The target was a DUF3194 domain-containing protein from a Candidatus Bathyarchaeota archaeon, and the sequence used may be just one domain of it.

Target sequence: MEKSLPELTPERLEEICLLAEEAARNYVLSRFPAKRVENLNVIVETSVEEQLNITVEVELTLSPLMREADAKKVADEAVKHAFAEVEKYLRELK

The binder was a nanobody of 113 residues, numbered here straight along the chain rather than by an antibody scheme.

Starting nanobody: QVQLVESGGGLVQPGRSLRLSCAASGYGGSIPIMAWYRQAPGKQRELVASILYTGSPNYADSVKGRFTISRDNGKNTVYLQMNSLKPEDTAVYYCNVRFRDYWGQGTQVTVSS

The predicted pose of the binder on its target:
């Protein structure tokens, strides 16, 4: 994340949320075919105080024959991936 | 106003390639996610590929391995390289700012003997 607050309009914050959600969703679907995914919910929240704060939460339910530990592992990875993509996005803006 | 202009469609034989382009103008700032959709006659419009501003792509299963999405952020342009085209790829291809109601006019791709 950037150390200082860039100019964060409401439109820019929405763009960050959309990008984070898409990154997390794309990551999950890169690990499992859609048919194996029974539920995928990505919740992204932003707040701006002294700096931009972003939370990403991924709820992932796979088909019953899959281990629950695999779903949690991939959900955690998707969150990390979403943060990495947001950070890259912010650094590449001019 | 936001404008999206697709180009590069045409009639080609199976197994051939086409490259689609979509130039975006009038969007205030950087476009976070750009996408290609397609719609075949009698079918619903479907996502073909999307690409994040960072260059990270995603593909529909039906085109994975054959199509490549890319973008040039300096030109606000997204591309779709379509290799090994099949008759089932026949459709109007639309460029879109993902999750926004900004669409191009579409470009026809017809794959036929």
């Amino acid at each position: 994340m950037e150390k200082s607050l860039p100019e964060l309009t409401p439109e820019r914050l929405e763009e960050i949320c959309l990008l984070a959600e898409e990154a997390a969703r794309n990551y999950v679907l890169s690990r499992f075919p859609a048919k194996r995914v029974e539920n995928l919910n990505v919740i992204v929240e932003t707040s701006v105080e002294e700096q931009l704060n972003i939370t990403v939460e991924v709820e992932l339910t796979l088909s019953p024959l899959m281990r629950e530990a695999d779903a949690k592992k991939v959900a955690d990875e998707a969150v990390k991936h979403a943060f990495a993509e947001v950070e890259k996005y912010l650094r590449e803006l001019k | 106003q936001v404008q999206l202009v697709e180009s590069g469609g045409g009639l080609v034989q199976p197994g051939r390639s086409l490259r689609l382009s979509c130039a975006a103008s009038g969007y205030g700032g950087s476009i976070p996610i750009m996408a290609w959709y397609r719609q075949a006659p009698g079918k619903q419009r479907e996502l073909v590929a999307s690409i994040l501003y960072t260059g990270s792509p995603n593909y529909a299963d039906s085109v994975k391995g054959r199509f490549t999405i890319s973008r040039d952020n300096g030109k606000n342009t997204v591309y779709l390289q379509m290799n090994s085209l099949k008759p089932e790829d026949t459709a109007v291809y639309y460029c879109n700012v993902r999750f926004r109601d900004y669409w191009g006019q579409g470009t026809q791709v017809t794959v036929s003997s």

The site lay on the target's helices. One stretch contributed Arg12, Glu14, Glu15, Leu18, Leu19, Glu22, Ala23 and Asn26, and another contributed Glu85, Lys88, Tyr89, Glu92 and Leu93, making a surface of greasy patches among mostly acidic side chains. Every structure and outcome here came from computed predictions, and no affinity was measured. Each variant was built on the best design so far, called the reference, and compared with it.

R100Y, in the nanobody's CDR3, was expected to hurt badly. Arg100 had formed a salt bridge with the target's Glu14, and with tyrosine there the nanobody could not be placed with confidence. Losing a positive charge beside an acidic patch may have mattered, as may adding a stiff, bulky ring.

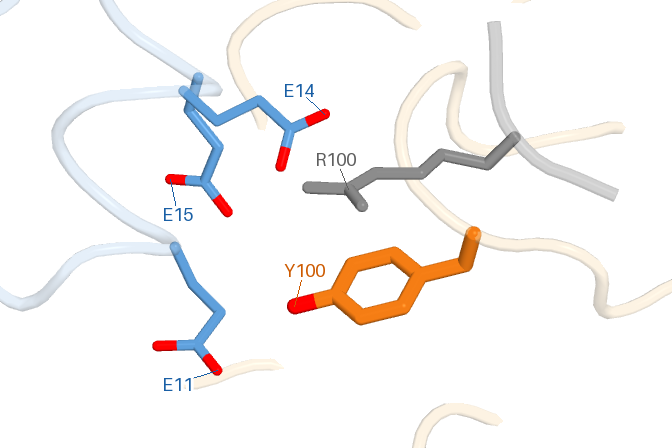
R100Y near the target's Glu11, Glu14 and Glu15, with the old side chain in gray, the new one in orange and target residues in blue. Each close-up shows one of several predicted models, with close polar atoms joined by dashes; the text goes by what most predictions agree on, which may be fewer bonds.

S50E, in CDR2, was expected to hurt. The binder's Ser50 had made a hydrogen bond to the target's Glu22, and the variant had no reliable pose. Serine can donate a hydrogen bond to a carboxylate, whereas a charged glutamate would probably repel it.

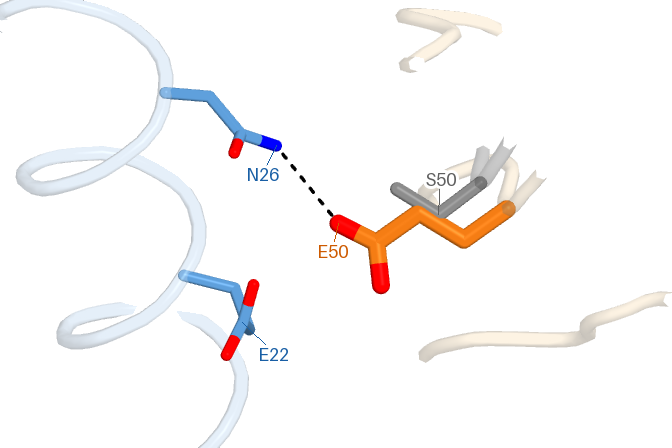
S50E beside the target's Glu22 and Asn26.

The triple swap T54F/R98H/R100G was expected to hurt a great deal. In CDR2, Thr54 had hydrogen-bonded to the target's Glu85 and rested against Lys88 and Tyr89. In CDR3, Arg98 and Arg100 had paired with the target's Glu22 and Glu14. The swaps removed a hydroxyl and both positive charges at once, so the uncertain pose that followed could not be blamed on any one of them.

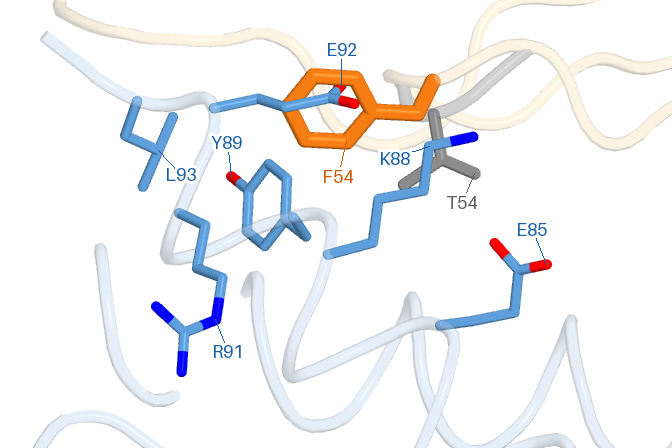
T54F, with the variant laid onto the earlier design's pose, among the target's Glu85, Lys88, Tyr89 and Glu92.

A large loss was also expected from Y27N/P32N/T54P. In CDR1, Tyr27 had hydrogen-bonded to the target's Glu15, while Pro32 had sat against Glu15, Leu19 and Tyr89. Asparagine at 32 put a polar group on a partly greasy surface, and proline at 54 had no hydroxyl to offer the target's Glu85. No dependable pose emerged, and the swaps' separate effects were unknown.

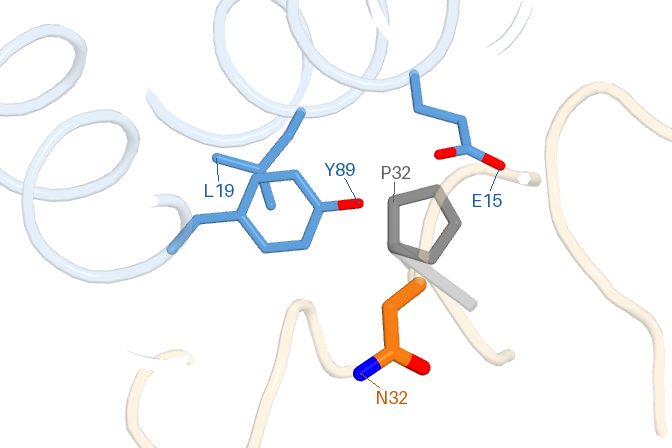
P32N, overlaid on the earlier design's pose, with the target's Glu15, Leu19 and Tyr89.

I33L, in CDR1, was expected to hurt severely. The binder's Ile33 had packed against the target's Leu18 and Glu22, and the leucine version found no convincing placement. The two side chains have the same atoms but branch at different points, which suggested that shape mattered here as well as greasiness.

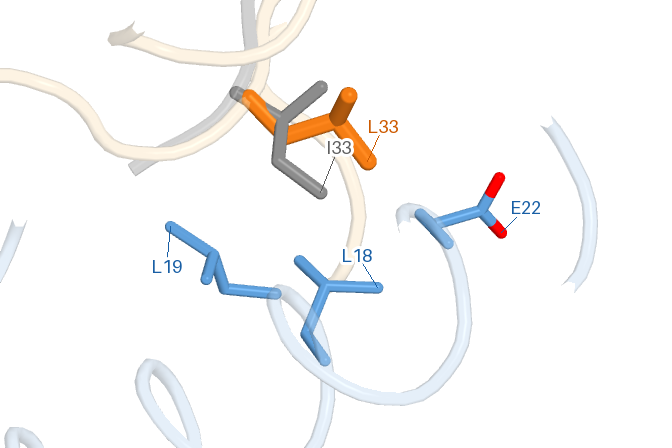
I33L facing the target's Leu18, Leu19 and Glu22.

With P32K, the expected harm was again large. Proline's compact ring had lain against the target's Glu15, Leu19 and Tyr89, and the lysine variant's position was unresolved. A positive charge might seem welcome near Glu15, but a long, flexible side chain probably suited the neighboring leucine and tyrosine poorly. The loop may also have missed proline's stiffness.

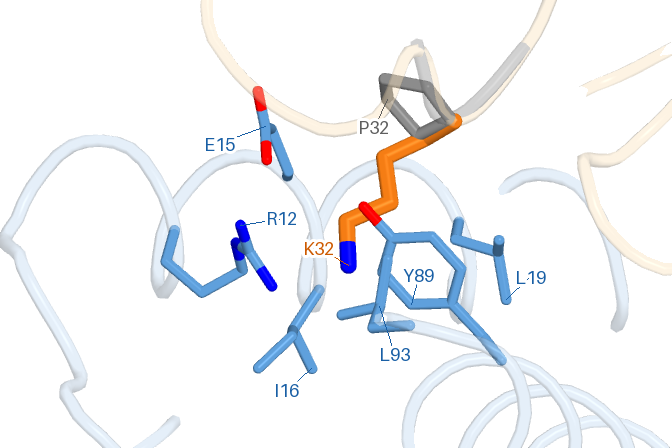
P32K, superimposed on the earlier design's pose, near the target's Arg12, Glu15, Leu19 and Tyr89.

T54N was expected to hurt considerably. Threonine had combined a hydrogen bond to the target's Glu85 with packing on Lys88 and Tyr89, and asparagine left the pose in doubt. An amide can donate hydrogen bonds too, but it is larger and reaches farther than a hydroxyl, so it may have fitted this spot less well.

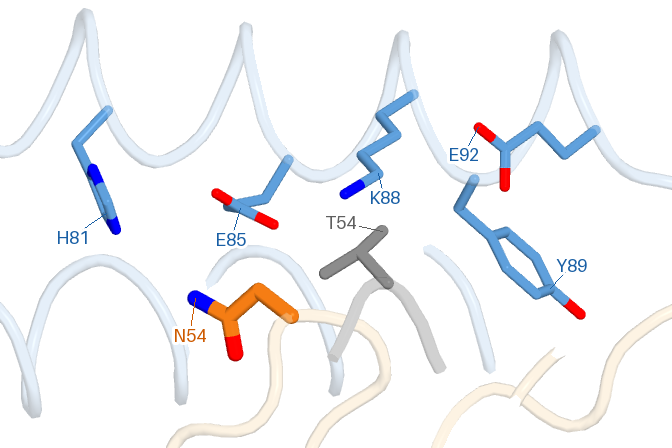
T54N surrounded by the target's Glu85, Lys88, Tyr89 and Glu92.

S30I/Y53I/R98E was expected to hurt. Ser30 in CDR1 had only grazed the target's Glu15, Tyr89 and Leu93, while Tyr53 in CDR2 had lain across Tyr89, Glu92 and Leu93. The variant added bulk at 30, removed the ring at 53 and turned Arg98, a partner of the target's Glu22, into a like charge. Any of these could have contributed to the lack of a trustworthy pose.

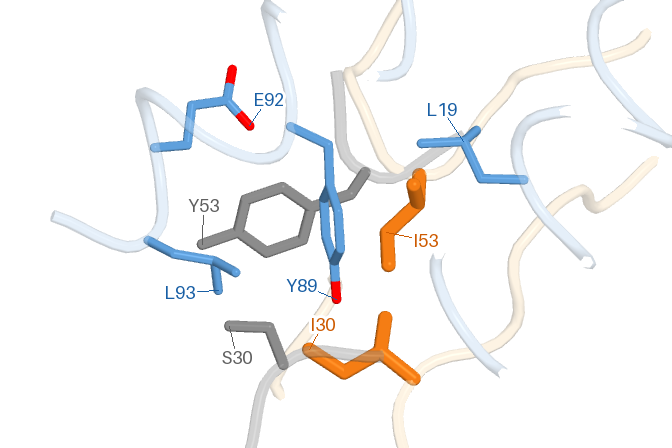
Y53I and S30I with the target's Leu19, Tyr89, Glu92 and Leu93.

Y27L/L52K/F99I was expected to do serious harm. Tyr27 gave up the hydroxyl it had offered the target's Glu15. Leu52 in CDR2 had packed against the target's Glu22, Ala23 and Glu85, and Phe99 in CDR3 against Leu18 and Glu22. The new complex could not be modelled confidently. Burying a lysine where leucine had been was a plausible cost, though this variant did not isolate it.

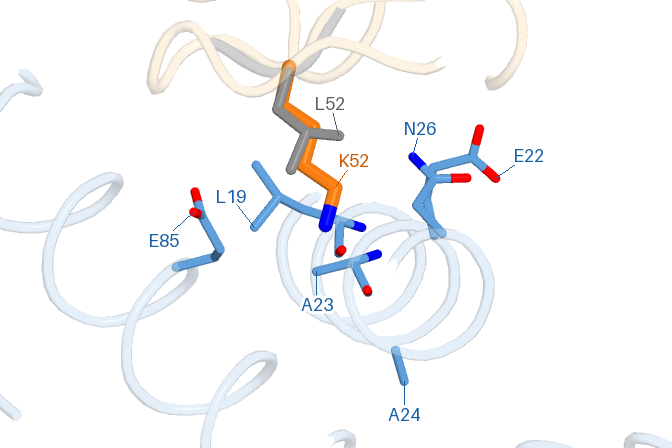
L52K, laid onto the earlier design's pose, by the target's Leu19, Glu22, Ala23 and Glu85.

T54S was expected to help, and it became the new reference. Serine kept the hydrogen bond to the target's Glu85 but, lacking threonine's methyl group, no longer packed on Lys88 and Tyr89. That suggested the hydroxyl was the more important part of the side chain. The contacts did not explain the gain itself.

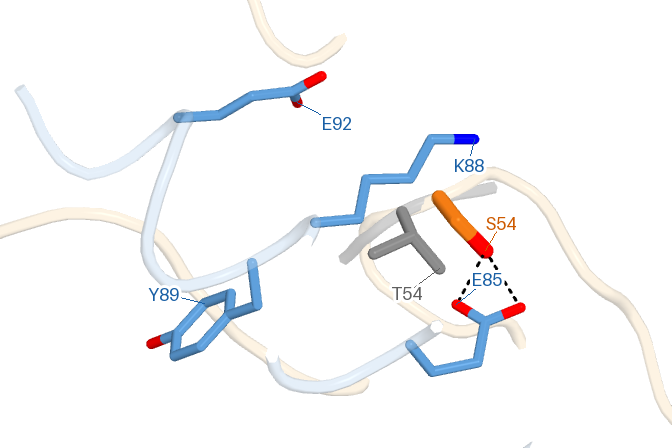
T54S next to the target's Glu85, Lys88, Tyr89 and Glu92.

S30G was expected to help as well and was carried forward along with Ser54. In the reference, the binder's Ser30 made backbone hydrogen bonds to the target's Arg12 and Tyr89, and glycine kept them, since they needed no side chain. Glycine's extra freedom may have let CDR1 settle more comfortably, but no new contact accounted for the improvement.

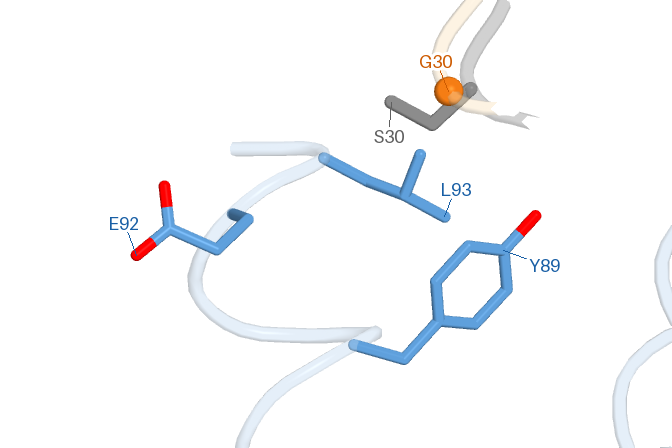
S30G alongside the target's Tyr89, Glu92 and Leu93.

S54N was expected to hurt, so serine stayed. Where serine had simply hydrogen-bonded to the target's Glu85, asparagine made both side-chain and backbone hydrogen bonds to it and packed against Glu85 and Lys88. The binder's Tyr53 gained contacts with the same residues and Arg100 reached the backbone of the target's Glu11, while Gly30 lost its bond to Arg12. The amide may have shifted the nanobody at CDR1's expense. Asparagine had now fared worse than both threonine and serine, and here it did so despite adding contacts.

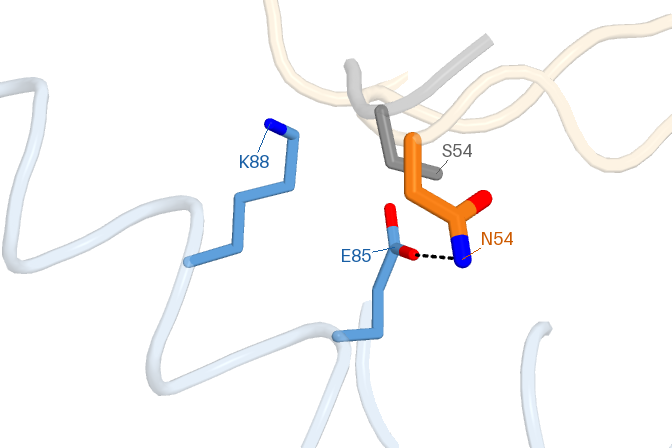
S54N with the target's Glu85 and Lys88.

L52D was expected to hurt heavily. In the reference, Leu52 reached across both stretches of the site, touching the target's Leu19, Glu22, Ala23 and Glu85. With aspartate there was no credible pose. The swap removed a hydrophobic side chain and set a negative charge between glutamates, and both effects were probably costly.

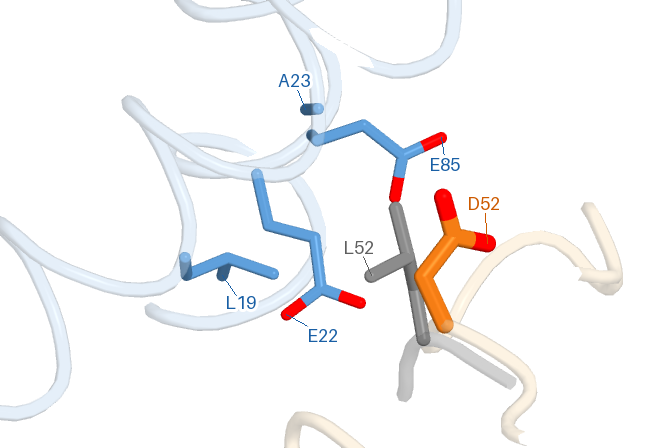
L52D among the target's Leu19, Glu22, Ala23 and Glu85.

Y27L/S54T/F99H was expected to help, and all three swaps entered the reference. Leu27 had no lasting contact with the target, where tyrosine had bonded to and packed on Glu15. His99 still touched the target's Leu18 but lost phenylalanine's contact with Glu15. The restored Thr54 kept the hydrogen bond to Glu85, packed on Lys88 and Tyr89 again, and added a backbone hydrogen bond to Lys88.

The rest of the interface shifted too. The binder's Pro32 gained the target's Leu19 and lost Tyr89, Tyr53 gained Leu93, and Ser56 bonded to Glu85, while Gly28 lost a backbone bond to Arg12 and Ile33 let go of Leu19. CDR2 seemed to sit more snugly, but no single swap could take the credit. Since serine had earlier beaten threonine at 54, the better choice there may have depended on the other residues.

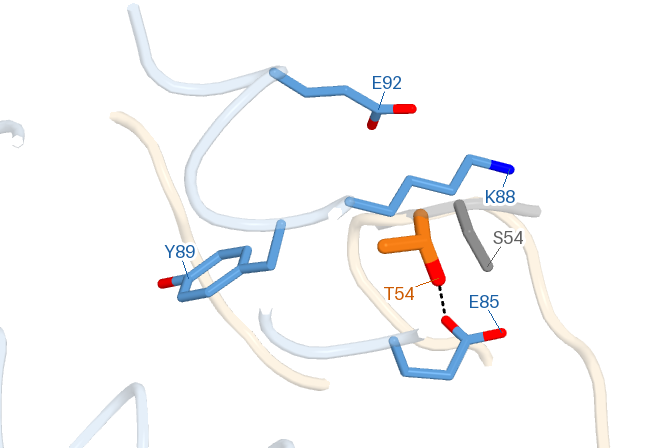
S54T near the target's Glu85, Lys88, Tyr89 and Glu92.

R98P was expected to make little difference, and the reference kept its arginine. Arg98 had formed a salt bridge with the target's Glu22, whereas proline made no persistent contact. The bridge was apparently dispensable in this design, perhaps because exposed charges are already well satisfied by water. That was also a reason not to pin the earlier triple-swap losses on losing this bridge.

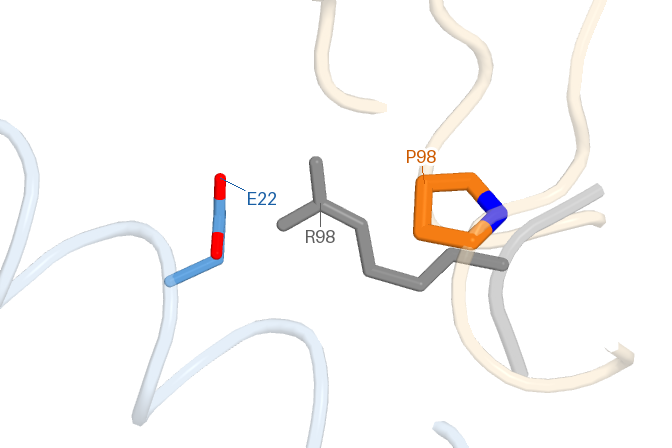
R98P opposite the target's Glu22.

I33T/Y53R/R100T was expected to hurt greatly. Ile33 had packed on the target's Leu18 and Glu22, and Tyr53 on Tyr89, Glu92 and Leu93, but Arg100 no longer had a stable partner. The variant could not be positioned reliably. Making the two packing residues more polar was the likelier cause, although the swaps were not separated.

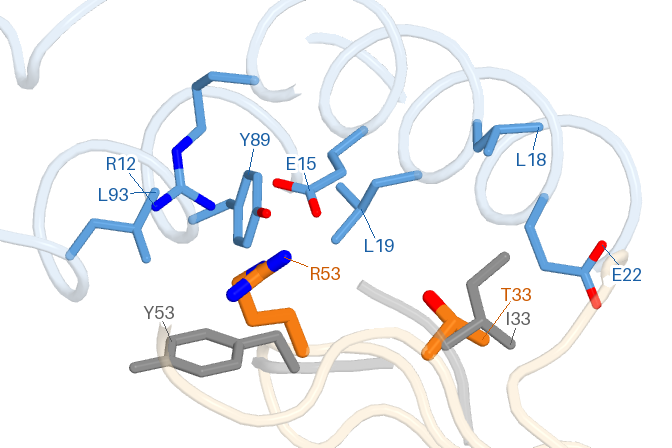
Y53R and I33T, overlaid on the earlier design's pose, with the target's Leu18, Leu19, Glu22, Tyr89 and Leu93.

The expected damage from I33Y/L52Q/R98H was also large. Tyrosine put a big ring where Ile33 had met the target's Leu18 and Glu22, glutamine put an amide where Leu52 had met Leu19, Glu22 and Ala23, and histidine replaced the arginine paired with Glu22. No firm pose resulted. Given that position 98 had tolerated proline, suspicion fell mainly on 33 and 52.

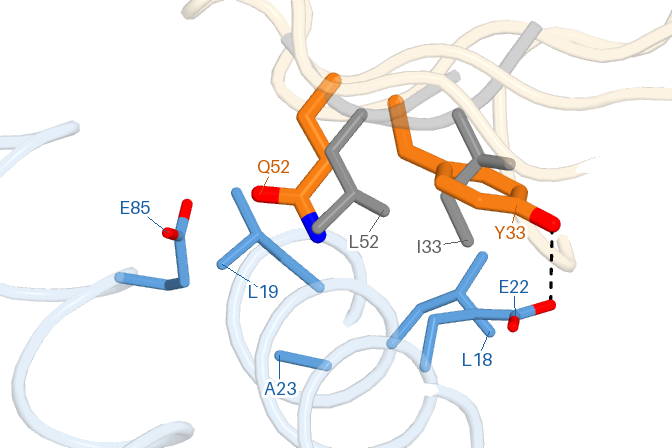
L52Q and I33Y facing the target's Leu18, Leu19, Glu22, Ala23 and Glu85.

R100S was expected neither to help nor to hurt, and it was not kept. Neither arginine nor serine held a consistent contact with the target here. The contrast with R100Y could have reflected tyrosine's bulk, or the fact that Arg100 had been paired with the target's Glu14 in the starting design and no longer was.

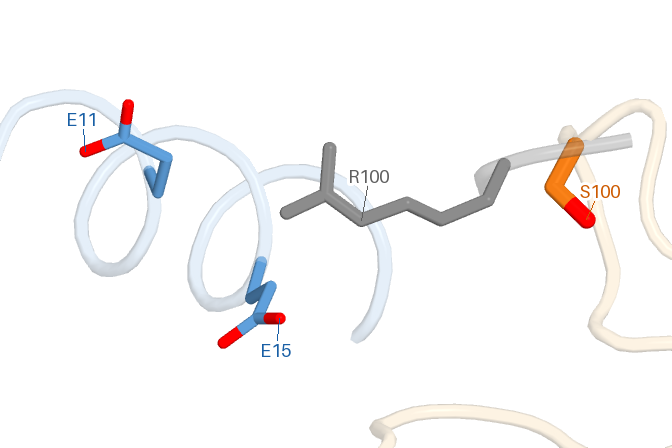
R100S near the target's Glu11 and Glu15.

The best design overall therefore carried Y27L/S30G/F99H, with position 54 back at its original threonine. It was predicted to be far better than the start, and its interface was modelled with confidence.

Final nanobody: QVQLVESGGGLVQPGRSLRLSCAASGLGGGIPIMAWYRQAPGKQRELVASILYTGSPNYADSVKGRFTISRDNGKNTVYLQMNSLKPEDTAVYYCNVRHRDYWGQGTQVTVSS

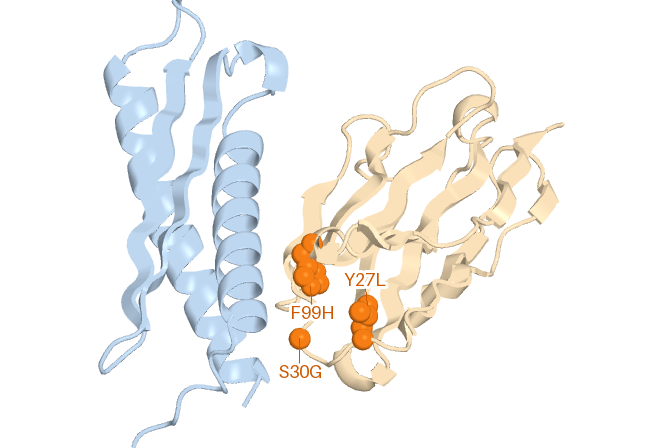
The whole final complex, with the target in pale blue, the binder in pale orange and the side chains that differ from the start as orange spheres.

For this target, the predictions favored a closely fitted, mostly hydrophobic core from CDR1 and CDR2. That meant the binder's Pro32 against the target's Glu15 and Leu19, Ile33 against Leu18 and Glu22, and Leu52 against Leu19, Glu22 and Ala23. Tyr53 covered the target's Tyr89, Glu92 and Leu93, though it was only ever replaced alongside other swaps.

Around that core, the predictions favored glycine at 30, with its backbone bonded to the target's Tyr89, and a small hydroxyl side chain at 54, serine or threonine, bonded to Glu85. The binder's Ser56 also bonded to Glu85 and Asn58 touched Asn26, but neither was varied. Leu27 and His99, the latter resting on the target's Leu18, were supported only as part of a combination. The CDR3 arginines mattered less in the final design, where 98 accepted proline and 100 accepted serine.

The predictions argued against acidic side chains at 50 or 52, lysine at 32, asparagine at 54, tyrosine at 100 in the starting design, and even a change of branching at 33. On this glutamate-rich site, they favored good shape and well-placed hydroxyls over simply accumulating contacts.